# Design review: a minibinder for a carrier domain-containing protein

The target is a carrier domain-containing protein.

Target sequence: MKKGEILAELKKAIYEVQDLSGEKYFEINEHTIPIGNLPGFDSFRVLETLFIVSTALGLEIEDDINLFISPDENRALQLHEISDRIYKQIK

Starting binder: SLIVVLTDEDGREYELEVDVDYDPEIGRITFDDAKAIFAAMREFARTHPGLNVTVPIFYNGVEVQSPSRYHIDDRGRLYLVDKNNNKFLVN

Predicted starting complex, target first:
């Protein structure tokens, strides 16, 4: 599994969640911070995003903690940071 | 409590009351609340195979999450459904 594949699937999943939620379309890149930058994107949408990414990658993604928030700084994360956290779960 | 309303294609409504600490002043579903909601929906799916449902969420009669589409297969597995009818397992 390449890191670039995770980031690509994460971007696709968030676009899909925007469509599902009926929210206004916002362009997304590796620096986008979903919680805070995207309207209506709360933890419910985090889980929806993870369901989509899990299916696309054929992975079980752990949801013990919110992967979209830094546990150390309680800071909402950019997509590339979220992608890195998902990558670290893969062994 | 949040009220999760599932409406099937025949117009039948099912209500799930999810006992969570939703704060209307914040107006966002927390990560723990979101997990509880999806757990309740998975349990509903186990006893209602073969439904396609649209699911808004309410607090005190006010919609706090716009409807998403879900499919429950013949084995009671719950899937999030996008606008292109792609299905993503809710696990």
């Amino acid at each position: 599994m390449k890191k670039g594949e995770i980031l690509a699937e994460l971007k696709k999943a968030i676009y899909e969640v925007q469509d599902l939620s009926g929210e206004k379309y916002f362009e997304i890149n590796e620096h986008t911070i979903p919680i805070g930058n995207l309207p209506g994107f709360d933890s419910f949408r985090v889980l929806e995003t993870l369901f989509i990414v899990s299916t696309a990658l054929g992975l079980e993604i752990e949801d013990d903690i919110n992967l979209f928030i830094s546990p150390d700084e309680n800071r909402a994360l950019q997509l590339h940071e979220i992608s890195d956290r998902i990558y670290k779960q893969i062994k | 409590s949040l009220i999760v309303v599932l409406t099937d294609e025949d117009g039948r409504e099912y209500e799930l009351e999810v006992d969570v600490d939703y704060d209307p002043e914040i107006g966002r579903i927390t990560f723990d609340d979101a997990k509880a909601i999806f757990a309740a929906m998975r349990e509903f799916a186990r006893t209602h195979p073969g439904l396609n449902v649209t699911v808004p969420i309410f607090y005190n009669g006010v919609e706090v999450q716009s409807p998403s589409r879900y499919h429950i297969d013949d084995r009671g597995r719950l899937y999030l459904v996008d606008k292109n009818n792609n299905k993503f397992l809710v696990n």

All structures and outcomes here are computed predictions, and none has been tested experimentally.

## 1. P67W, K83D and V90W

Think of P67W, K83D and V90W together as a large downgrade to predicted binding against the parent, the best design so far. The binder's loop residue Lys83 forms a salt bridge with target Asp19, which the like-charged Asp83 hardly reaches. Trp67 only grazes target Leu20, and Trp90 stays against target Phe51, much as their predecessors do. Binder Arg28 and Ile29 also release target Asp42. The charge reversal is a plausible cause, though it is not tested alone.

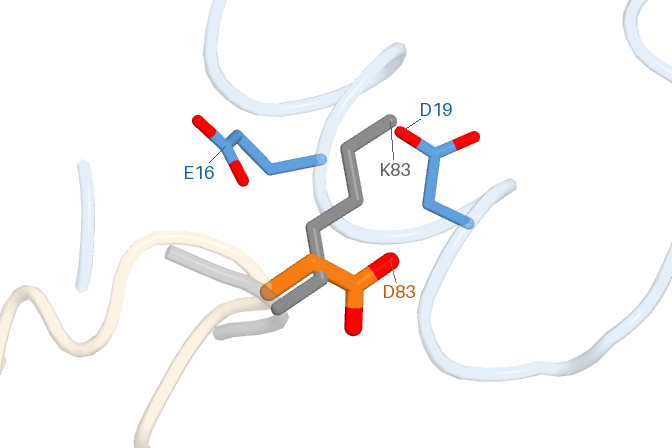
K83D beside target Glu16 and Asp19, with the old side chain gray, the new one orange and target residues blue. Dashes in these pictures mark polar contacts in a single prediction; the text counts only contacts that most of the models share.

## 2. D32E

Predicted binding with D32E holds. Neither acid makes a lasting target contact from this position in the binder's first helix, so the extra length probably has nothing to act on. The parent stays.

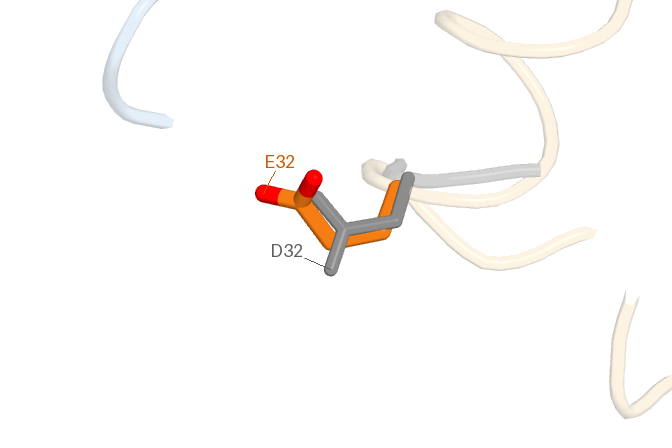
D32E, with no target residue near enough to draw.

## 3. S66Y

S66Y on the binder leaves predicted binding level with the parent. In its loop, Ser66 hydrogen-bonds to target Arg45 and the backbone of target Ser21. Tyrosine gives up those bonds and lies against target Ser21 and Gly22, apparently an even trade. Serine is retained.

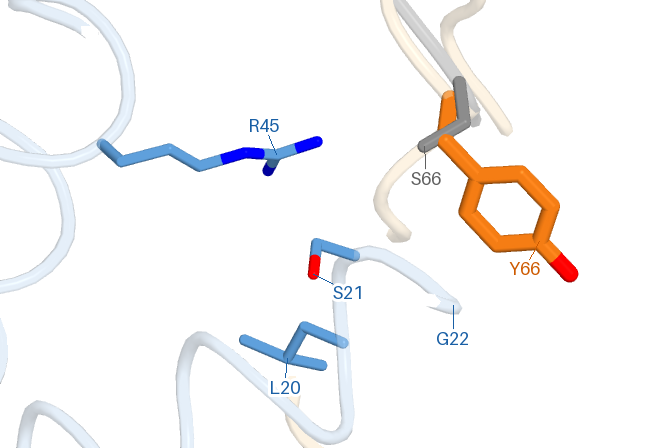
S66Y with target Leu20, Ser21, Gly22 and Arg45.

## 4. F31S, S66F and F88V

With F31S, S66F and F88V introduced, predicted affinity falls sharply. Phe31, in the binder's first helix, nestles among target Ser43, Leu47, Asp63, Ile65 and Asn66, whereas serine keeps only the main-chain hydrogen bond to Ser43. On the binder's last strand, Val88 loses the hold Phe88 has on target Phe51, Ile52 and Thr55. Phe66 finds no steady partner, and the binder shifts. Shrinking two interface rings at once probably removes too much packing.

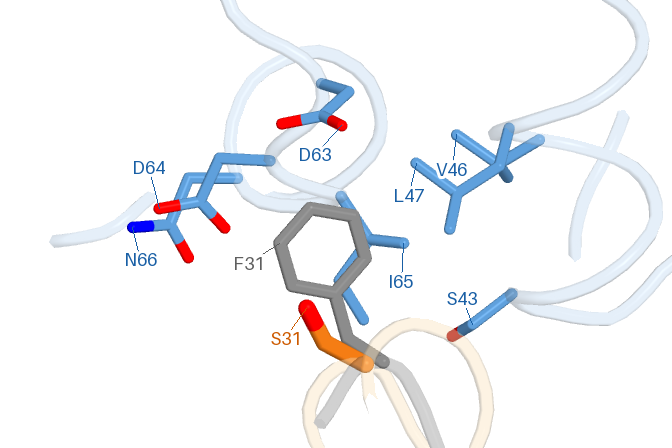
F31S with target Ser43, Leu47, Asp63, Ile65 and Asn66.

## 5. P67E

Think of P67E as neutral for predicted binding. Glutamate, like proline, only brushes target Leu20, which suggests this loop side chain contributes little. Binder Ile29 loses its main-chain bond to target Asp42 at no evident cost. The parent stays.

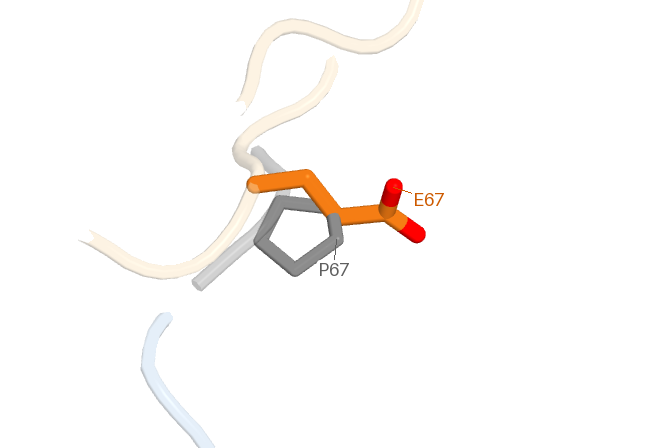
P67E, with no target residue within drawing range.

## 6. A34L, I57R and L80Y

Predicted binding with A34L, I57R and L80Y worsens greatly, and the mutant has no reliable placement on the target. In the parent, helix residue Ala34 and strand residue Ile57 both meet target Phe44, while Leu80 touches target Leu20, Glu48 and Ile52. Larger side chains could crowd these sites, and arginine would bring charge into a nonpolar contact, but the new contacts are unknown.

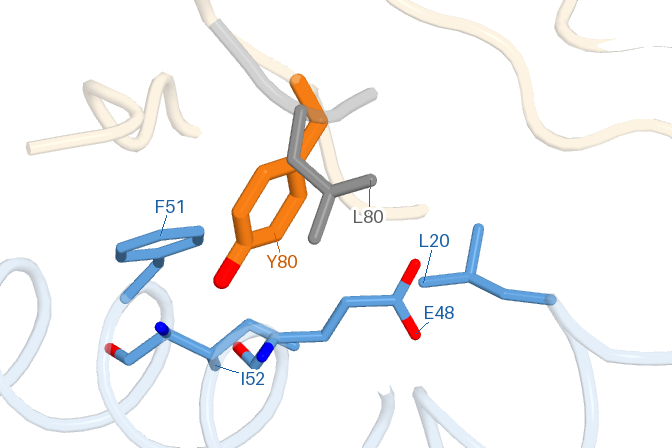
L80Y, overlaid on the parent's pose, with target Leu20, Glu48, Phe51 and Ile52.

## 7. L80Y

L80Y alone on the binder brings predicted binding down from the parent. Tyrosine on this strand keeps target Leu20 and Ile52 but loses Glu48. Binder Arg28 and Ile29 release target Asp42, and binder Ser66 loses its bond to target Ser21. A new salt bridge from binder Lys83 to target Glu16 does not compensate. The rigid ring seems to fit less well than leucine.

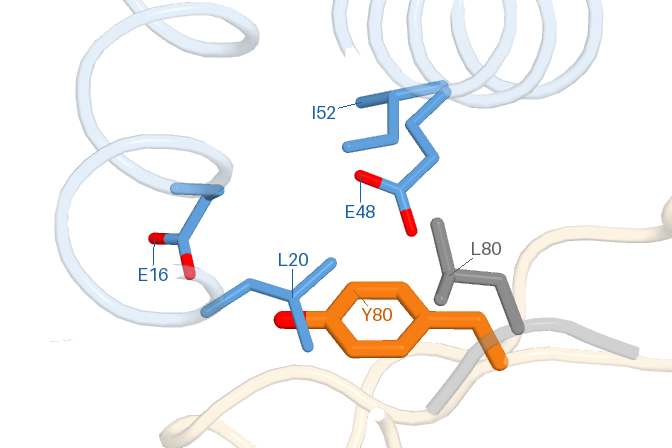
L80Y with target Glu16, Leu20, Glu48 and Ile52.

## 8. A34G, Q65L and Y70D

With A34G, Q65L and Y70D introduced, predicted affinity drops steeply, and no dependable binding arrangement emerges. Glycine removes the methyl group facing target Ser43 and Phe44 and may loosen the helix. Leucine cannot reproduce the hydrogen bond from binder Gln65 to target Arg45. Asp70 puts an acid where tyrosine skirts target Phe44 and Glu48. Any of these could contribute.

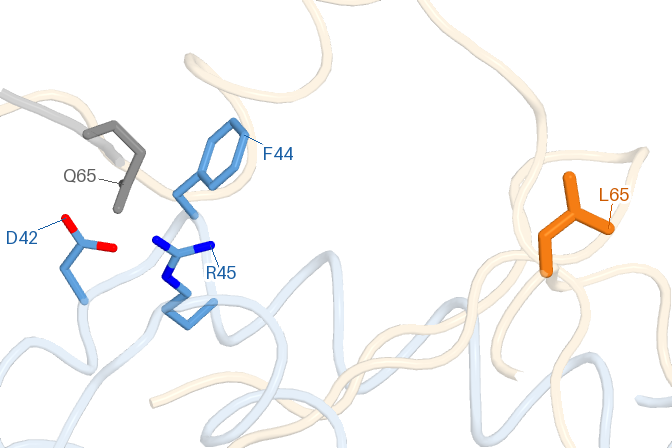
Q65L, overlaid on the parent's pose, with target Asp42, Phe44 and Arg45.

## 9. F31H, L80Y and L89Y

Think of F31H, L80Y and L89Y as a major downgrade to predicted binding. His31 keeps most of the phenylalanine's packing and adds hydrogen bonds to the backbone of target Asp63 and Ile65. Tyr80 again loses target Glu48, and Tyr89 remains peripheral. Binder Phe88 leaves target Phe51, and binder Lys35 loses its bond to target Asp63. L80Y is a suspect from mutant 7, but may not account for the whole decline.

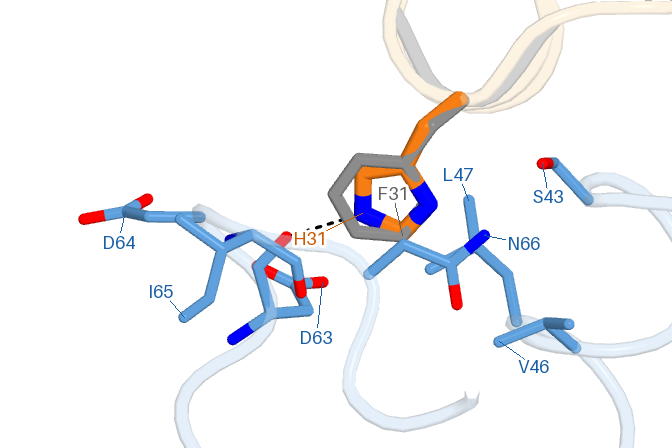
F31H with target Ser43, Leu47, Asp63, Ile65 and Asn66.

## 10. E63Q

Predicted binding with E63Q improves, and this mutant becomes the parent. Neither side chain at this binder loop position touches the target steadily. Elsewhere, binder Ile29 settles against target Asp42, and the main chain of binder Ser66 bonds to target Arg45. Removing a negative charge may suit this acid-rich target, although no direct contact explains the gain.

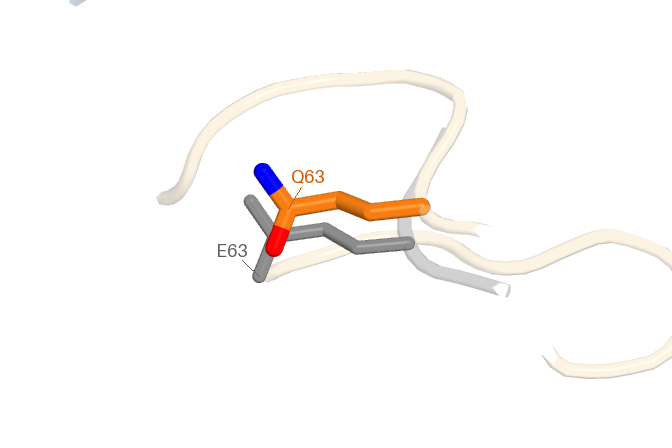
E63Q, with no target residue close enough to show.

## 11. F31H

F31H alone on the binder leaves predicted binding flat against the new parent. Histidine again occupies the phenylalanine's site and bonds to the backbone of target Asp63 and Ile65, while binder Lys35 gains a salt bridge to that aspartate. The polar bonds may just offset the cost of burying a more polar ring. The parent keeps Phe31.

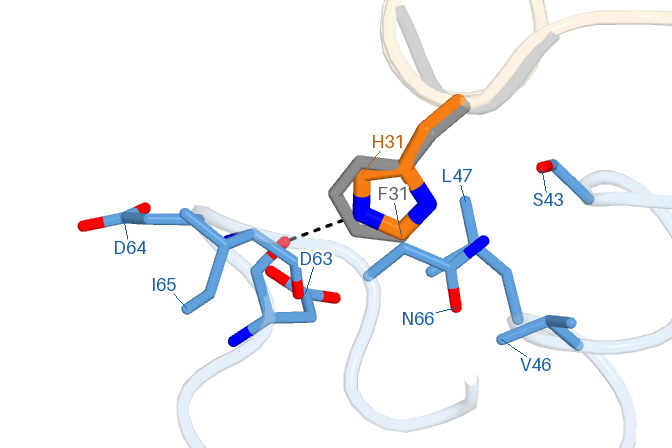
F31H among target Ser43, Leu47, Asp63, Ile65 and Asn66.

## 12. F31H, P56A and S66N

With F31H, P56A and S66N introduced, predicted affinity rises, and all three are carried forward. Binder Asn66 preserves the bond to target Ser21 and its own main-chain bond to target Arg45, but trades serine's side-chain bond to Arg45 for one to target Glu23. His31 bonds to the backbone of target Asp63. Strand position 56 has no steady target contact before or after. Since F31H alone is neutral, the gain probably involves the amide's longer reach, an indirect effect of Ala56, or the combination.

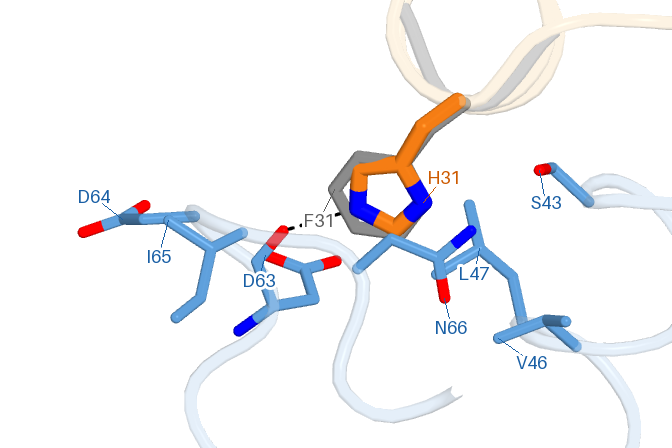
F31H near target Ser43, Leu47, Asp63, Ile65 and Asn66.

## 13. E25R, L89R and N91Q

Think of E25R, L89R and N91Q as an upgrade to predicted binding, making this mutant the parent. Loop position 25 stays clear of the target, and positions 89 and 91, at the binder's tail, still only skim target Phe51. Binder Lys35 gains a salt bridge to target Asp63. Direct contacts explain little, but a more positive binder may complement the acidic target.

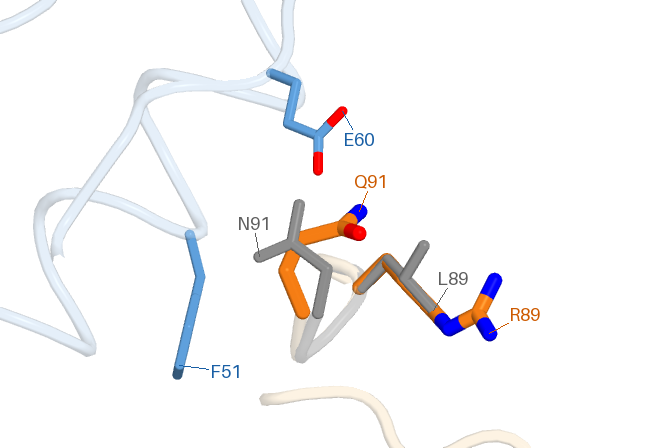
N91Q and L89R with target Phe51 and Glu60.

## 14. Q65R, F88V and V90L

Predicted binding with Q65R, F88V and V90L worsens considerably. Binder Gln65 bonds to target Asp42, Arg45 and the backbone of Gly40. Arginine replaces that network with a salt bridge to Asp42 and brings like charge near Arg45. Val88 still reaches target Phe51, Ile52 and Thr55 this time, presumably covering less surface, and Leu90 keeps Phe51. Both the lost network and the smaller side chain are plausible costs.

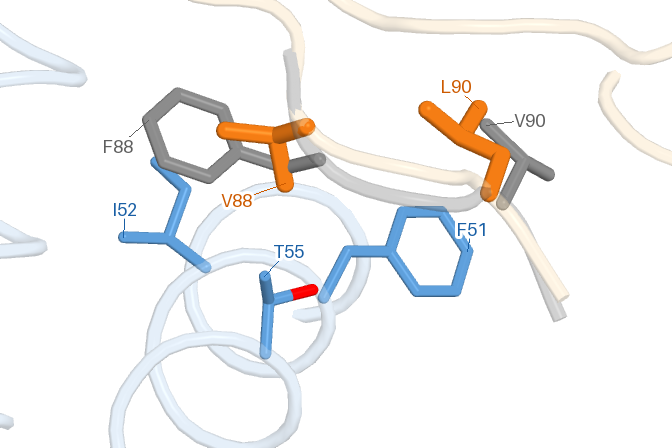
F88V and V90L with target Phe51, Ile52 and Thr55.

## 15. I57W

I57W on the binder sends predicted binding far below the parent. Tryptophan still meets target Phe44, but binder Ile29 loses its contacts with target Asp42 and its main-chain pairing with target Ser43. The bulky indole probably wedges the neighbouring loop away from the target.

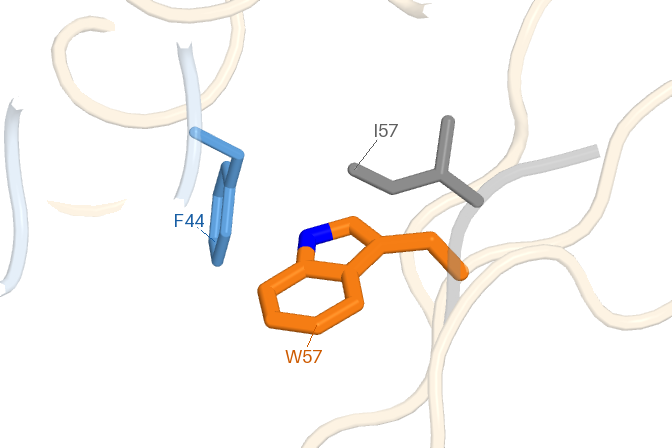
I57W with target Phe44.

## 16. H31Q, K35H and F38I

With H31Q, K35H and F38I introduced, predicted affinity falls a long way. All three lie in the binder's first helix. Gln31 keeps histidine's hydrogen bonds and adds one to target Asn66, but no longer rests against target Ser43 or Leu47. His35 exchanges lysine's salt bridges to target Asp63 and Asp64 for a bond to the Asp63 backbone and contact with Leu47. Ile38 keeps target Phe44 and Phe51 but loses Leu47. Hydrogen bonds apparently cannot make up for the combined loss of ring packing and charge pairing.

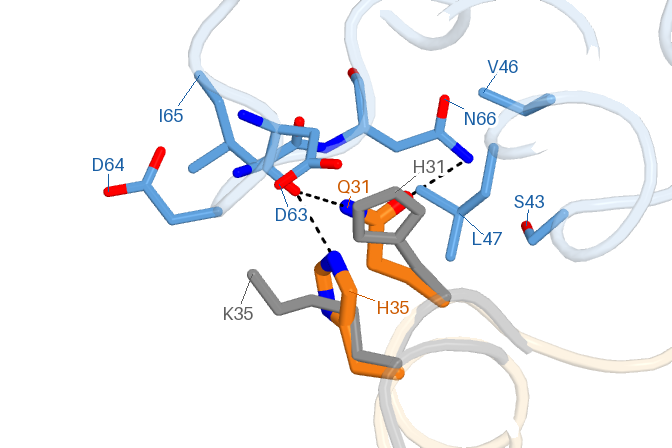
H31Q and K35H with target Ser43, Leu47, Asp63, Asp64, Ile65 and Asn66.

## The best design

Mutant 13 is the best overall, carrying E25R, F31H, P56A, E63Q, S66N, L89R and N91Q. It is predicted to bind far better than the starting design, with a confidently modelled interface.

Final binder: SLIVVLTDEDGREYELEVDVDYDPRIGRITHDDAKAIFAAMREFARTHPGLNVTVAIFYNGVQVQNPSRYHIDDRGRLYLVDKNNNKFRVQ

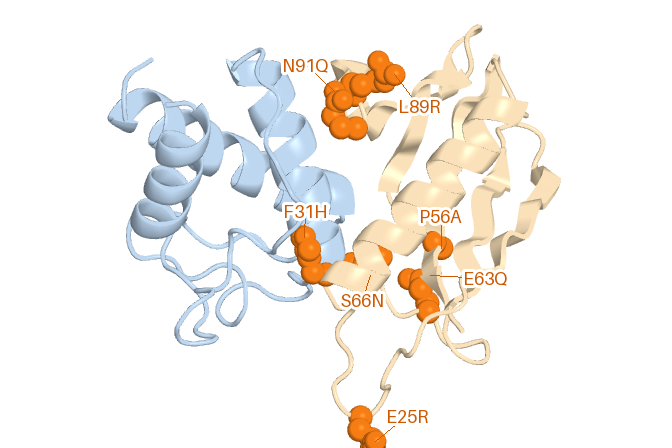
The final complex, with the target pale blue, the binder pale orange and side chains that differ from the start as orange spheres.

## What this target wants

The predictions favor close nonpolar packing along the target helix bearing Phe44, Leu47, Phe51 and Ile52. Binder Ile29, Ile37, Phe38 and Ile57 surround Phe44, Ala34 sits against Leu47, and Leu80, Phe88 and Val90 cover the far end. Binder position 31 appears to suit a ring, either phenylalanine or histidine.

Around that core, they favor polar partners: binder Lys35 for target Asp63 and Asp64, binder Lys83 for target Asp19, and binder Gln65 for target Gly40, Asp42 and Arg45. Binder position 66 is more tolerant, with asparagine reaching target Ser21 and Glu23. Both improvements made outside the direct contacts leave the binder more positive, though an added acid at position 67 is tolerated.

The clearest things to avoid are tryptophan at binder position 57 and tyrosine at 80, each predicted to weaken binding on its own. Removing the rings at 31, 38 or 88, resizing Ala34, or replacing Lys35, Gln65 or Lys83 also looks unfavorable, but that evidence comes only from combined replacements.